# An antibody Fv against the helices and strand edge of p53 and DNA damage-regulated protein 1

The site on p53 and DNA damage-regulated protein 1, from Mortierellaceae, posed a mixed chemical problem. Acidic and basic side chains alternated along a helix, next to nonpolar patches and a β-strand with exposed backbone groups. A binder had to accommodate all of these within a small area.

Target sequence: MELVSNLQKRELVAEDILTNKELIVDYDRRRNSNREALSKLKKELSQEKKVWVNLGDMFIKMPKENVEKMIKKDQTTLDEEIADIRETMKQKVVELEQLEGGDGSKSRAFQLKGMK

Starting Fv: VH: EVQLVESGPALVKPTQTLTLTCSFSGFSLDTYRVNVSWIRQPPGKALEWLALIEENPVLLYITYSSSLKTRLTISKDTSKSQVVLTMTNMDPVDTATYYCARKDEDYDDPDYVFDLWGRGTLVTVSS VL: QPVLTQPPSASGTPGQRVTISCSGSSSNIGSREVSWYQQVPGTAPKLLIYGDDDRPSGVPDRFSGSKSATSASLAISGLQSEDEADYYCAADDGSSSSAYVFGGGTKLTVL

Predicted complex (target, then binder):
């Protein structure tokens, strides 16, 4: 019973770590797309006053200056989100290591449970 | 695999507007993006780049040759897998073979490489 | 207008090595990667070299590219009769809103 509960906890923590890794990959892809867009705005689109923004299902034309500000703000937000996720992952890796190391510390781990 | 085919009129009168379509096929609809450029070649002369349309999740990038910018419009219809080029006020000097070509997505972002070309379509501008 | 300048023609005999030059400026070849395209008469252009010196799959290794300062060169070793074609260098150009420029082309004749 208590050994099964420890195994369930380890699986949940490992799943959380994998989910956070995938989220970092997705956020990093968004950062790369934003970096590409900023580069194009400075180079190929340097003379344009308005640019087409991708909203998924549609495109809208907006002043380039406003779009640059929006992209730069999104880059700041993504940097902060990735840092927060990395900190969370460090904590969950430590938690997983403690749960795996706790397999040999039978009495302490089993005392803390209350599992059926 | 992606294939490009140009279509449009073979003969256009001076002052008319040329509309060319680049149709692409041979890929699944699961978000493969095809970025397209138009290049022309007058008979016996050099290649001349005209326009590029490309997109990513943030922006749609449209660029034109500076000398022809006021006459060109490029657009993309993702639902029909087509890119359309419109060129206004045609003149006999615009007689050329018009090609559409793919910009390769596997290379670094700032440099254009056209790795797949259509066969081209000859457009003659004559009265 | 700085267009990439190529000799209008070049020639060689089978088995020889031929080079085709492409002169540009700091706004194109000097700061951007060079591509080369081969166009057999009556056909569409085909990518031959990208990234200054890389070959796409299916292009023989007897085709090679190089670049120094604001000039690029295409070399063809072991010249064969099917190499008779027009050759164009091309690059991005940062000095104008035209994002891409082609050289004037070089007609290669195999004697």
């Amino acid at each position: 019973m208590e050994l099964v509960s420890n195994l369930q906890k380890r699986e949940l923590v490992a799943e959380d770590i994998l989910t956070n890794k995938e989220l970092i990959v997705d956020y990093d892809r968004r950062r790369n797309s934003n970096r590409e867009a900023l580069s194009k705005l400075k180079k190929e689109l340097s003379q344009e006053k308005k640019v087409w923004v991708n909203l998924g299902d549609m495109f809208i034309k907006m002043p380039k200056e406003n779009v640059e500000k929006m992209i730069k703000k999104d880059q700041t937000t993504l940097d902060e989100e990735i840092a927060d996720i990395r900190e969370t992952m460090k904590q969950k890796v430590v938690e997983l290591e403690q749960l795996e190391g706790g397999d040999g510390s039978k009495s302490r781990a089993f005392q803390l449970k209350g599992m059926k | 695999e992606v294939q490009l085919v140009e279509s449009g009129p073979a003969l256009v009168k001076p002052t008319q507007t040329l509309t060319l379509t680049c149709s692409f096929s041979g890929f699944s609809l699961d978000t493969y993006r095809v970025n397209v450029s138009w290049i022309r070649q007058p008979p016996g002369k050099a290649l001349e780049w005209l326009a590029l349309i490309e997109e990513n999740p943030v922006l749609l990038y449209i660029t034109y040759s500076s000398s022809l910018k006021t006459r060109l419009t490029i657009s993309k219809d993702t639902s029909k897998s087509q890119v359309v080029l419109t060129m206004t006020n045609m003149d006999p000097v615009d007689t050329a073979t018009y090609y559409c070509a793919r910009k390769d997505e596997d290379y670094d972002d700032p440099d254009y490489v056209f790795d797949l070309w259509g066969r081209g379509t000859l457009v003659t501008v004559s009265s | 207008q700085p267009v990439l300048t190529q000799p209008p023609s070049a020639s060689g005999t089978p088995g020889q090595r031929v080079t085709i030059s492409c002169s540009g400026s700091s706004s194109n070849i000097g700061s951007r990667e060079v591509s080369w395209y081969q166009q057999v008469p009556g056909t569409a252009p085909k990518l031959l070299i990208y990234g200054d010196d890389d070959r796409p799959s299916g292009v023989p290794d007897r085709f090679s590219g190089s670049k120094s300062a604001t000039s690029a060169s295409l070399a063809i070793s072991g010249l064969q009769s099917e190499d008779e074609a027009d050759y164009y260098c091309a690059a991005d150009d940062g000095s104008s809103s035209s994002a891409y420029v082609f050289g004037g082309g070089t007609k290669l004749t195999v004697l």

All structures here were modeled, so every effect on binding is a prediction and not a measurement. HC and LC mark the binder's heavy and light chains, numbered sequentially and not by an antibody scheme. Each mutant was made from the best design so far, called the parent, and compared with it.

## CDR-H2 between helix and strand

In the starting design, CDR-H2 lay against the target helix bearing Ser33, Glu36, Ala37 and Lys40. The backbones of HC Val58 and HC Leu60 paired with the target strand at Asn54 and Trp52.

With HC Pro57Thr, the binder was expected to bind more tightly. Proline had rested against target Ser33, whereas threonine made a hydrogen bond to it, a plausible source of the gain. Elsewhere, LC Asp92 gained a salt bridge with target Lys43, and HC Asn56 lost its packing against target Glu36. This mutant became the parent.

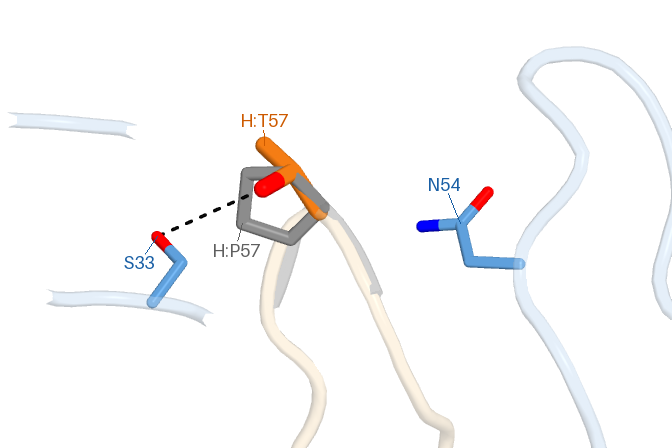
HC Pro57Thr, with the old side chain in gray, the new one in orange, and target Ser33 and Asn54 in blue. Here and below, any dashes link polar atoms that lie close in one sampled model; only those that persist from model to model count as bonds in the text.

The model suggested that HC Thr57Pro with HC Leu60Asn left affinity far lower than before. No reliable binding arrangement emerged, so the new contacts were unknown. The pair removed both the hydroxyl that had bonded to target Ser33 and the leucine that had covered target Trp52 and Phe59. A polar amide probably suited those aromatic rings poorly. The parent was kept.

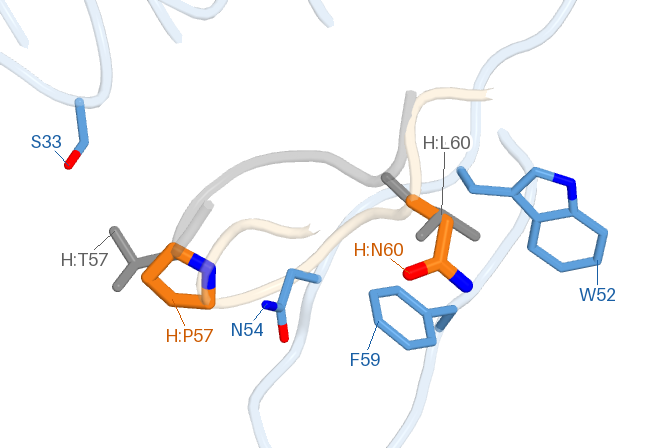
HC Leu60Asn and Thr57Pro laid onto the parent's pose, with target Ser33, Trp52, Asn54 and Phe59.

HC Tyr61Glu with HC Tyr107Lys was predicted to be strongly unfavorable for binding. The mutant could not be placed with confidence and was dropped. In the parent, HC Tyr61 had leaned on target Ala37 and Lys40, while HC Tyr107 in CDR-H3 had no stable contact. Losing the ring at HC 61 was therefore the likelier cause, although it was not tested alone.

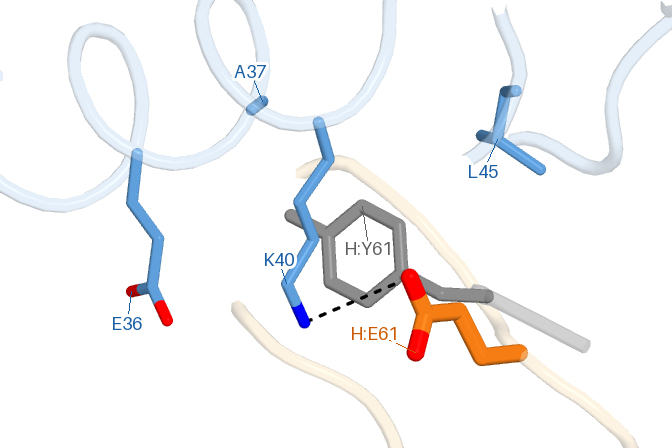
HC Tyr61Glu with target Glu36, Ala37, Lys40 and Leu45.

Predicted binding with HC Leu60Thr worsened sharply. The complex no longer took a dependable shape, and leucine was retained. Threonine could in principle make the same backbone hydrogen bond to target Trp52, so the loss pointed to the side chain. It was shorter and brought a hydroxyl to a position that had faced target Trp52 and Phe59.

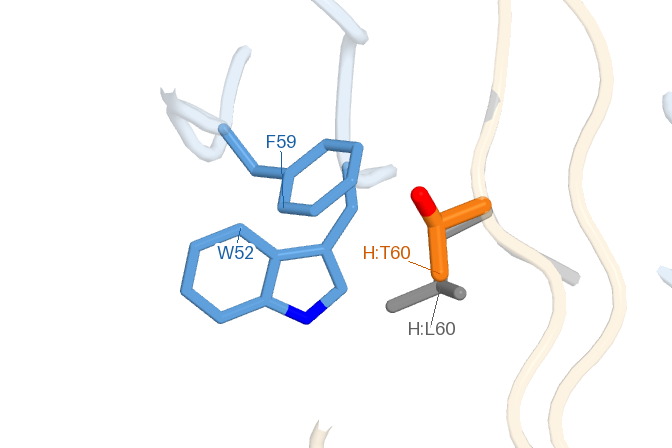
HC Leu60Thr with target Trp52 and Phe59.

## The charged helix and its surroundings

With HC Tyr107Met, HC Tyr112Arg and LC Asp92Asn, the binder was expected to bind about as tightly as the parent. HC Tyr112 had lain against target Glu44 and hydrogen-bonded to it, but arginine only grazed it, and HC Thr63 lost its contact there too. In CDR-L3, LC Asn92 gave up the salt bridge to target Lys43. HC 107 remained without a steady partner. These peripheral contacts seemed to contribute little, unless opposing effects canceled. The parent stayed.

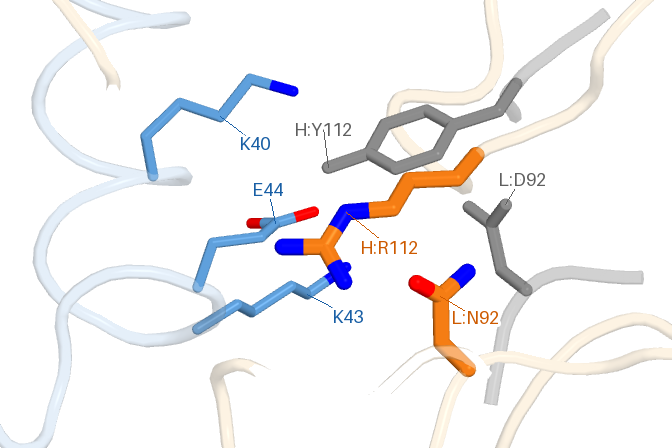
HC Tyr112Arg and LC Asp92Asn with target Lys40, Lys43 and Glu44.

The model suggested that HC Glu54Arg, Asn56Tyr and Leu60Val together raised affinity. HC Glu54 had formed a salt bridge with target Lys40 but sat near the like charge of target Glu36, and arginine paired with Glu36 instead. HC Tyr56 traded asparagine's hydrogen bonds for broad packing across target Ser33, Glu36, Ala37 and Lys40. HC Val60 kept the backbone bond and aromatic contacts of leucine while also touching target Val53 and Asn54. Valine is nearly the shape of threonine, which hinted that polarity had been threonine's problem.

The binder also shifted. HC Glu55 gained a hydrogen bond to target Asn54, and HC Val58 left target Ser33, Asn34 and Ala37 for Val53. No substitution could be credited individually, and all three were carried forward.

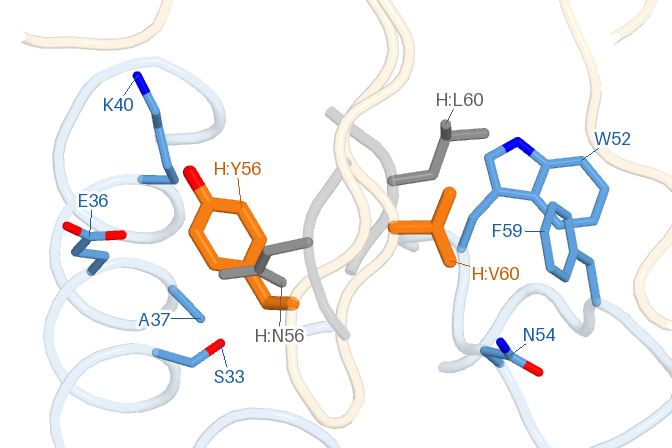
HC Asn56Tyr and Leu60Val with target Ser33, Glu36, Ala37, Lys40, Trp52, Asn54 and Phe59.

HC Val58Glu was computed to be highly unfavorable for binding. Valine had nestled against target Val53 and Ile71 while its backbone paired with target Asn54. Glutamate gave no trustworthy complex, probably because a carboxylate is costly to strip of water among nonpolar side chains. The parent was unchanged.

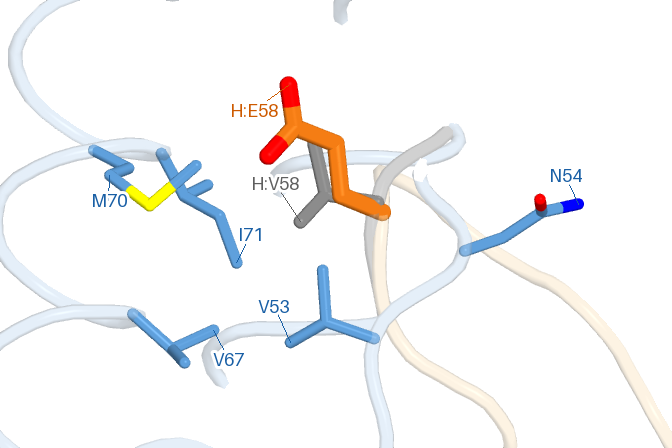
HC Val58Glu laid onto the parent's pose, with target Val53, Asn54, Val67, Met70 and Ile71.

Modeled binding with HC Tyr56Arg worsened greatly. The binder found no convincing position, even though target Glu36 offered a possible partner for the new charge. Arginine likely could not reproduce the ring's fit over target Ser33 and Ala37, and it may have been repelled by target Lys40. Tyrosine was kept.

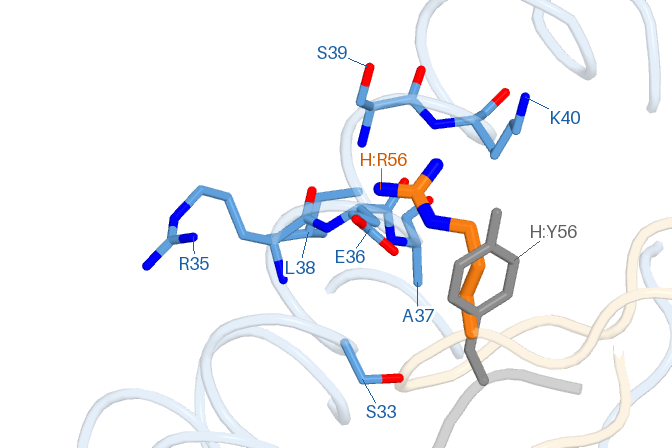
HC Tyr56Arg laid onto the parent's pose, with target residues including Ser33, Glu36, Ala37 and Lys40.

With HC Arg33His and HC Asp111Ile, the binder was expected to bind far less tightly. HC Arg33 in CDR-H1 had only brushed target Arg30 and Ser33, and histidine still brushed Ser33. In CDR-H3, isoleucine abolished the salt bridge from HC Asp111 to target Lys40, and HC Tyr61 lost contact with the same lysine. New packing against target Phe59 and Asn34 did not compensate. The losses at Lys40 seemed the likelier explanation, and neither substitution was kept.

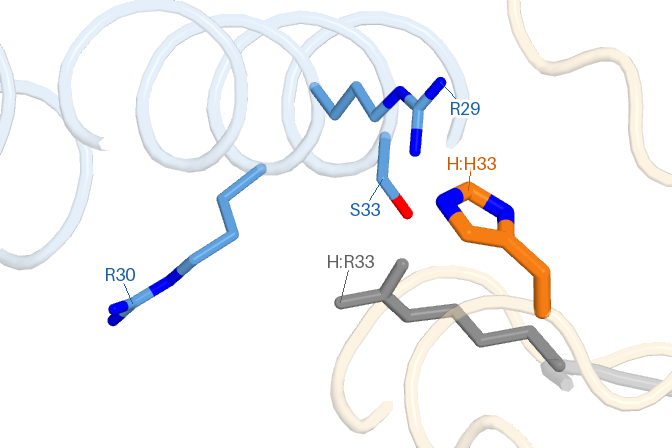
HC Arg33His with target Arg29, Arg30 and Ser33.

## The groove beneath CDR-H2

The model suggested that HC Arg33Gln, Tyr56Lys and Leu59Trp left affinity much lower. The bound arrangement was too uncertain to read, and the mutant was set aside. HC Leu59 had fitted among target Ala37, Leu41, Leu45 and Val51, where tryptophan may have been too bulky. However, lysine also replaced the ring at HC 56 with a positive charge, as arginine had, and that alone might have sufficed.

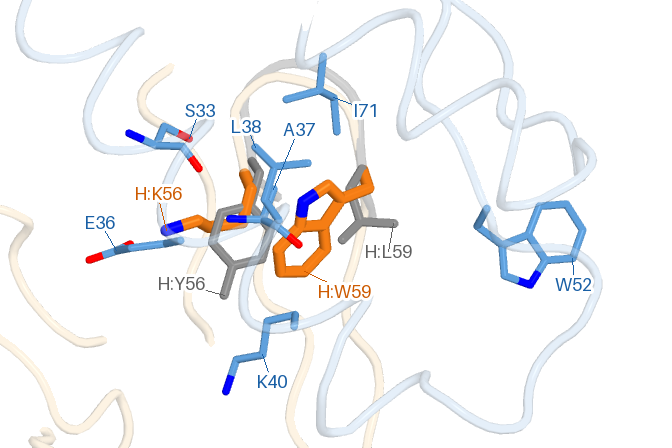
HC Leu59Trp and Tyr56Lys laid onto the parent's pose, with target residues including Glu36, Ala37, Lys40, Trp52 and Ile71.

HC Thr57Pro with HC Val58Met was predicted to be favorable for binding. Proline gave up a backbone hydrogen bond to target Ser33 and rested against target Arg30 and Ser33. Methionine preserved the backbone pairing with target Asn54 and the contact with Ile71, leaving Val53 and reaching Met70 and Asp74. Its longer, uncharged side chain plausibly fitted this second helix better. Threonine had outperformed proline earlier, so either the preference at HC 57 depended on its surroundings or methionine outweighed a cost there. Both substitutions entered the parent.

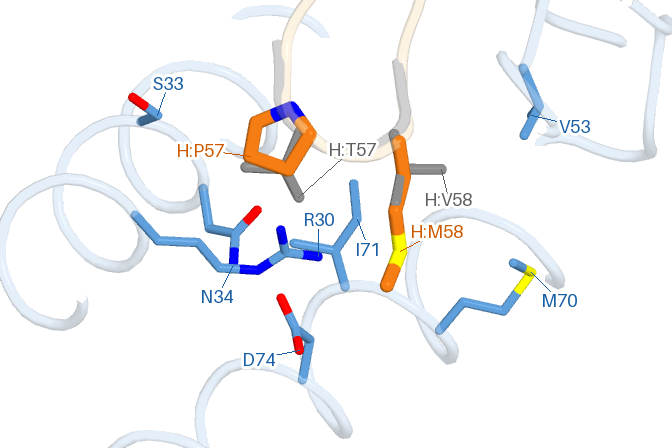
HC Val58Met and Thr57Pro with target Arg30, Ser33, Asn34, Val53, Met70, Ile71 and Asp74.

With HC Arg33Asp, Tyr56Asn and Val60Phe, much weaker binding was expected. Aspartate removed a positive charge near target Arg30 but found no steady partner. HC Asn56 touched target Ser33 and hydrogen-bonded to Glu36, without tyrosine's reach to Ala37 and Lys40. HC Phe60 held on to target Trp52 and Phe59 but lost Val53 and Asn54. The binder shifted, and HC Met58 parted from target Met70. Reduced packing at these positions probably outweighed any relief of charge repulsion, and the parent stood.

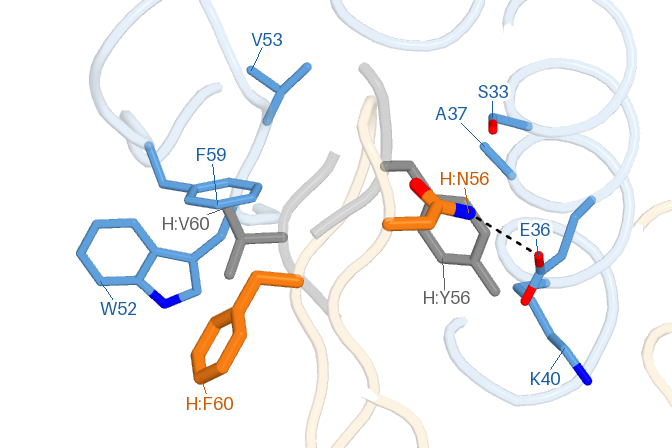
HC Tyr56Asn and Val60Phe with target Ser33, Glu36, Ala37, Lys40, Trp52, Val53 and Phe59.

The model suggested that HC Leu59Tyr lowered affinity. Tyrosine contacted the same target residues as leucine: Ala37, Leu41, Leu45 and Val51. Nearby, HC Val60 lost target Val53 and HC Tyr61 lost target Leu45, while gains included a backbone hydrogen bond from HC Tyr56 to target Asn54. The contacts did not clearly explain the decline, though the larger ring may have displaced its neighbors. Leucine stayed.

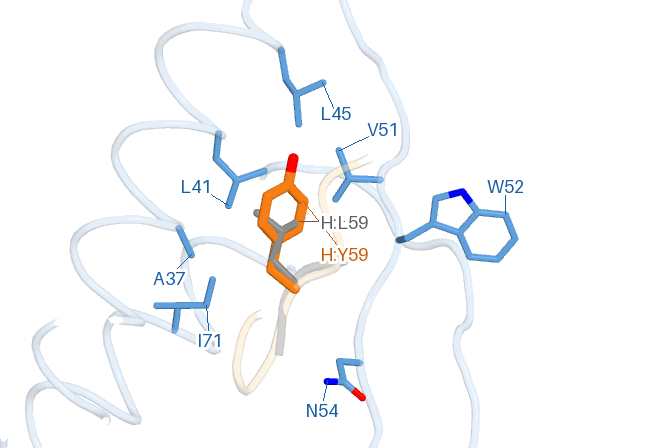
HC Leu59Tyr with target Ala37, Leu41, Leu45, Val51, Trp52, Asn54 and Ile71.

The combination of HC Tyr56Trp, Pro57Tyr and Leu59Asn was computed to be very unfavorable for binding. It yielded no credible complex and was not carried forward. Asparagine put a polar amide where leucine had filled a nonpolar pocket, and the larger rings at HC 56 and 57 may have crowded the helix around target Ser33. These effects could not be separated.

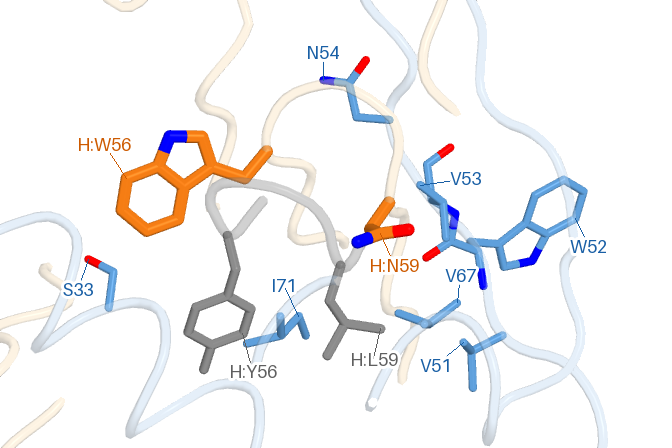
HC Leu59Asn and Tyr56Trp laid onto the parent's pose, with target residues including Ser33, Val51, Trp52, Val53 and Ile71.

Predicted binding with HC Tyr56Gln, Asp108Gly and Asp111Trp worsened substantially. HC Gln56 made a backbone hydrogen bond to target Asn54 but lost tyrosine's packing along the helix. HC Trp111 lay against target Lys40 in place of the salt bridge, and HC 108 had no lasting contact before or after. HC Leu59 also exchanged target Leu45 for Ile71. Losing the tyrosine ring, the charge pair or both probably accounted for the result. The parent was retained.

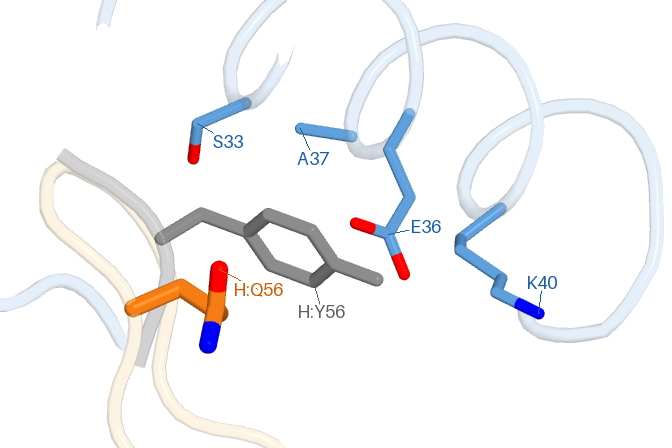
HC Tyr56Gln with target Ser33, Glu36, Ala37 and Lys40.

With HC Pro57Arg and HC Leu59Ser, the binder was expected to bind far more weakly. Its placement was unresolved, so only the parent's contacts offered clues. Arginine introduced a positive charge where proline had met target Arg30, and serine was probably too small and polar for the pocket lined by target Leu41, Leu45 and Val51. Neither was adopted.

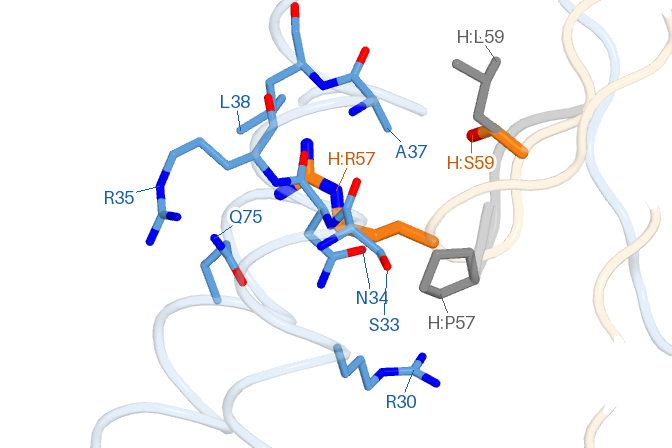
HC Leu59Ser and Pro57Arg laid onto the parent's pose, with target residues including Arg30, Ser33, Asn34 and Ala37.

## The interface as a whole

The best design was the mutant produced by HC Thr57Pro and Val58Met, which had a confidently modeled interface and was predicted to bind far better than the starting Fv. It differed from the start by HC Glu54Arg, Asn56Tyr, Val58Met and Leu60Val, since HC 57 had returned to proline.

Final Fv: VH: EVQLVESGPALVKPTQTLTLTCSFSGFSLDTYRVNVSWIRQPPGKALEWLALIREYPMLVYITYSSSLKTRLTISKDTSKSQVVLTMTNMDPVDTATYYCARKDEDYDDPDYVFDLWGRGTLVTVSS VL: QPVLTQPPSASGTPGQRVTISCSGSSSNIGSREVSWYQQVPGTAPKLLIYGDDDRPSGVPDRFSGSKSATSASLAISGLQSEDEADYYCAADDGSSSSAYVFGGGTKLTVL

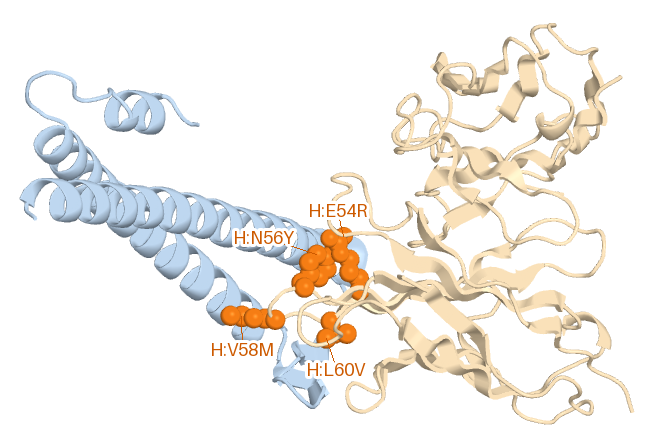
The whole final complex, with the target in pale blue, the binder in pale orange, and the side chains that differ from the start as orange spheres.

The predictions favored a CDR-H2 that paired its backbone with target Trp52 and Asn54 and covered the adjoining surfaces with largely nonpolar side chains. The preferred set was methionine at HC 58 toward target Met70 and Ile71, leucine at HC 59 in the pocket between helix and strand, and valine or leucine at HC 60 against target Trp52 and Phe59. Tyrosines at HC 56 and 61 lay along the charged helix, while HC 57 accepted threonine or proline in different settings. The favored design also matched target Glu36 with HC Arg54 and target Lys40 with HC Asp111, although neither pairing was tested alone.

The clearest things to avoid, from single substitutions, were arginine at HC 56, glutamate at HC 58, tyrosine at HC 59 and threonine at HC 60. Combined substitutions also argued, less directly, against other replacements for HC Tyr56, against polar or oversized residues at HC 59, and against giving up HC Tyr61 or Asp111.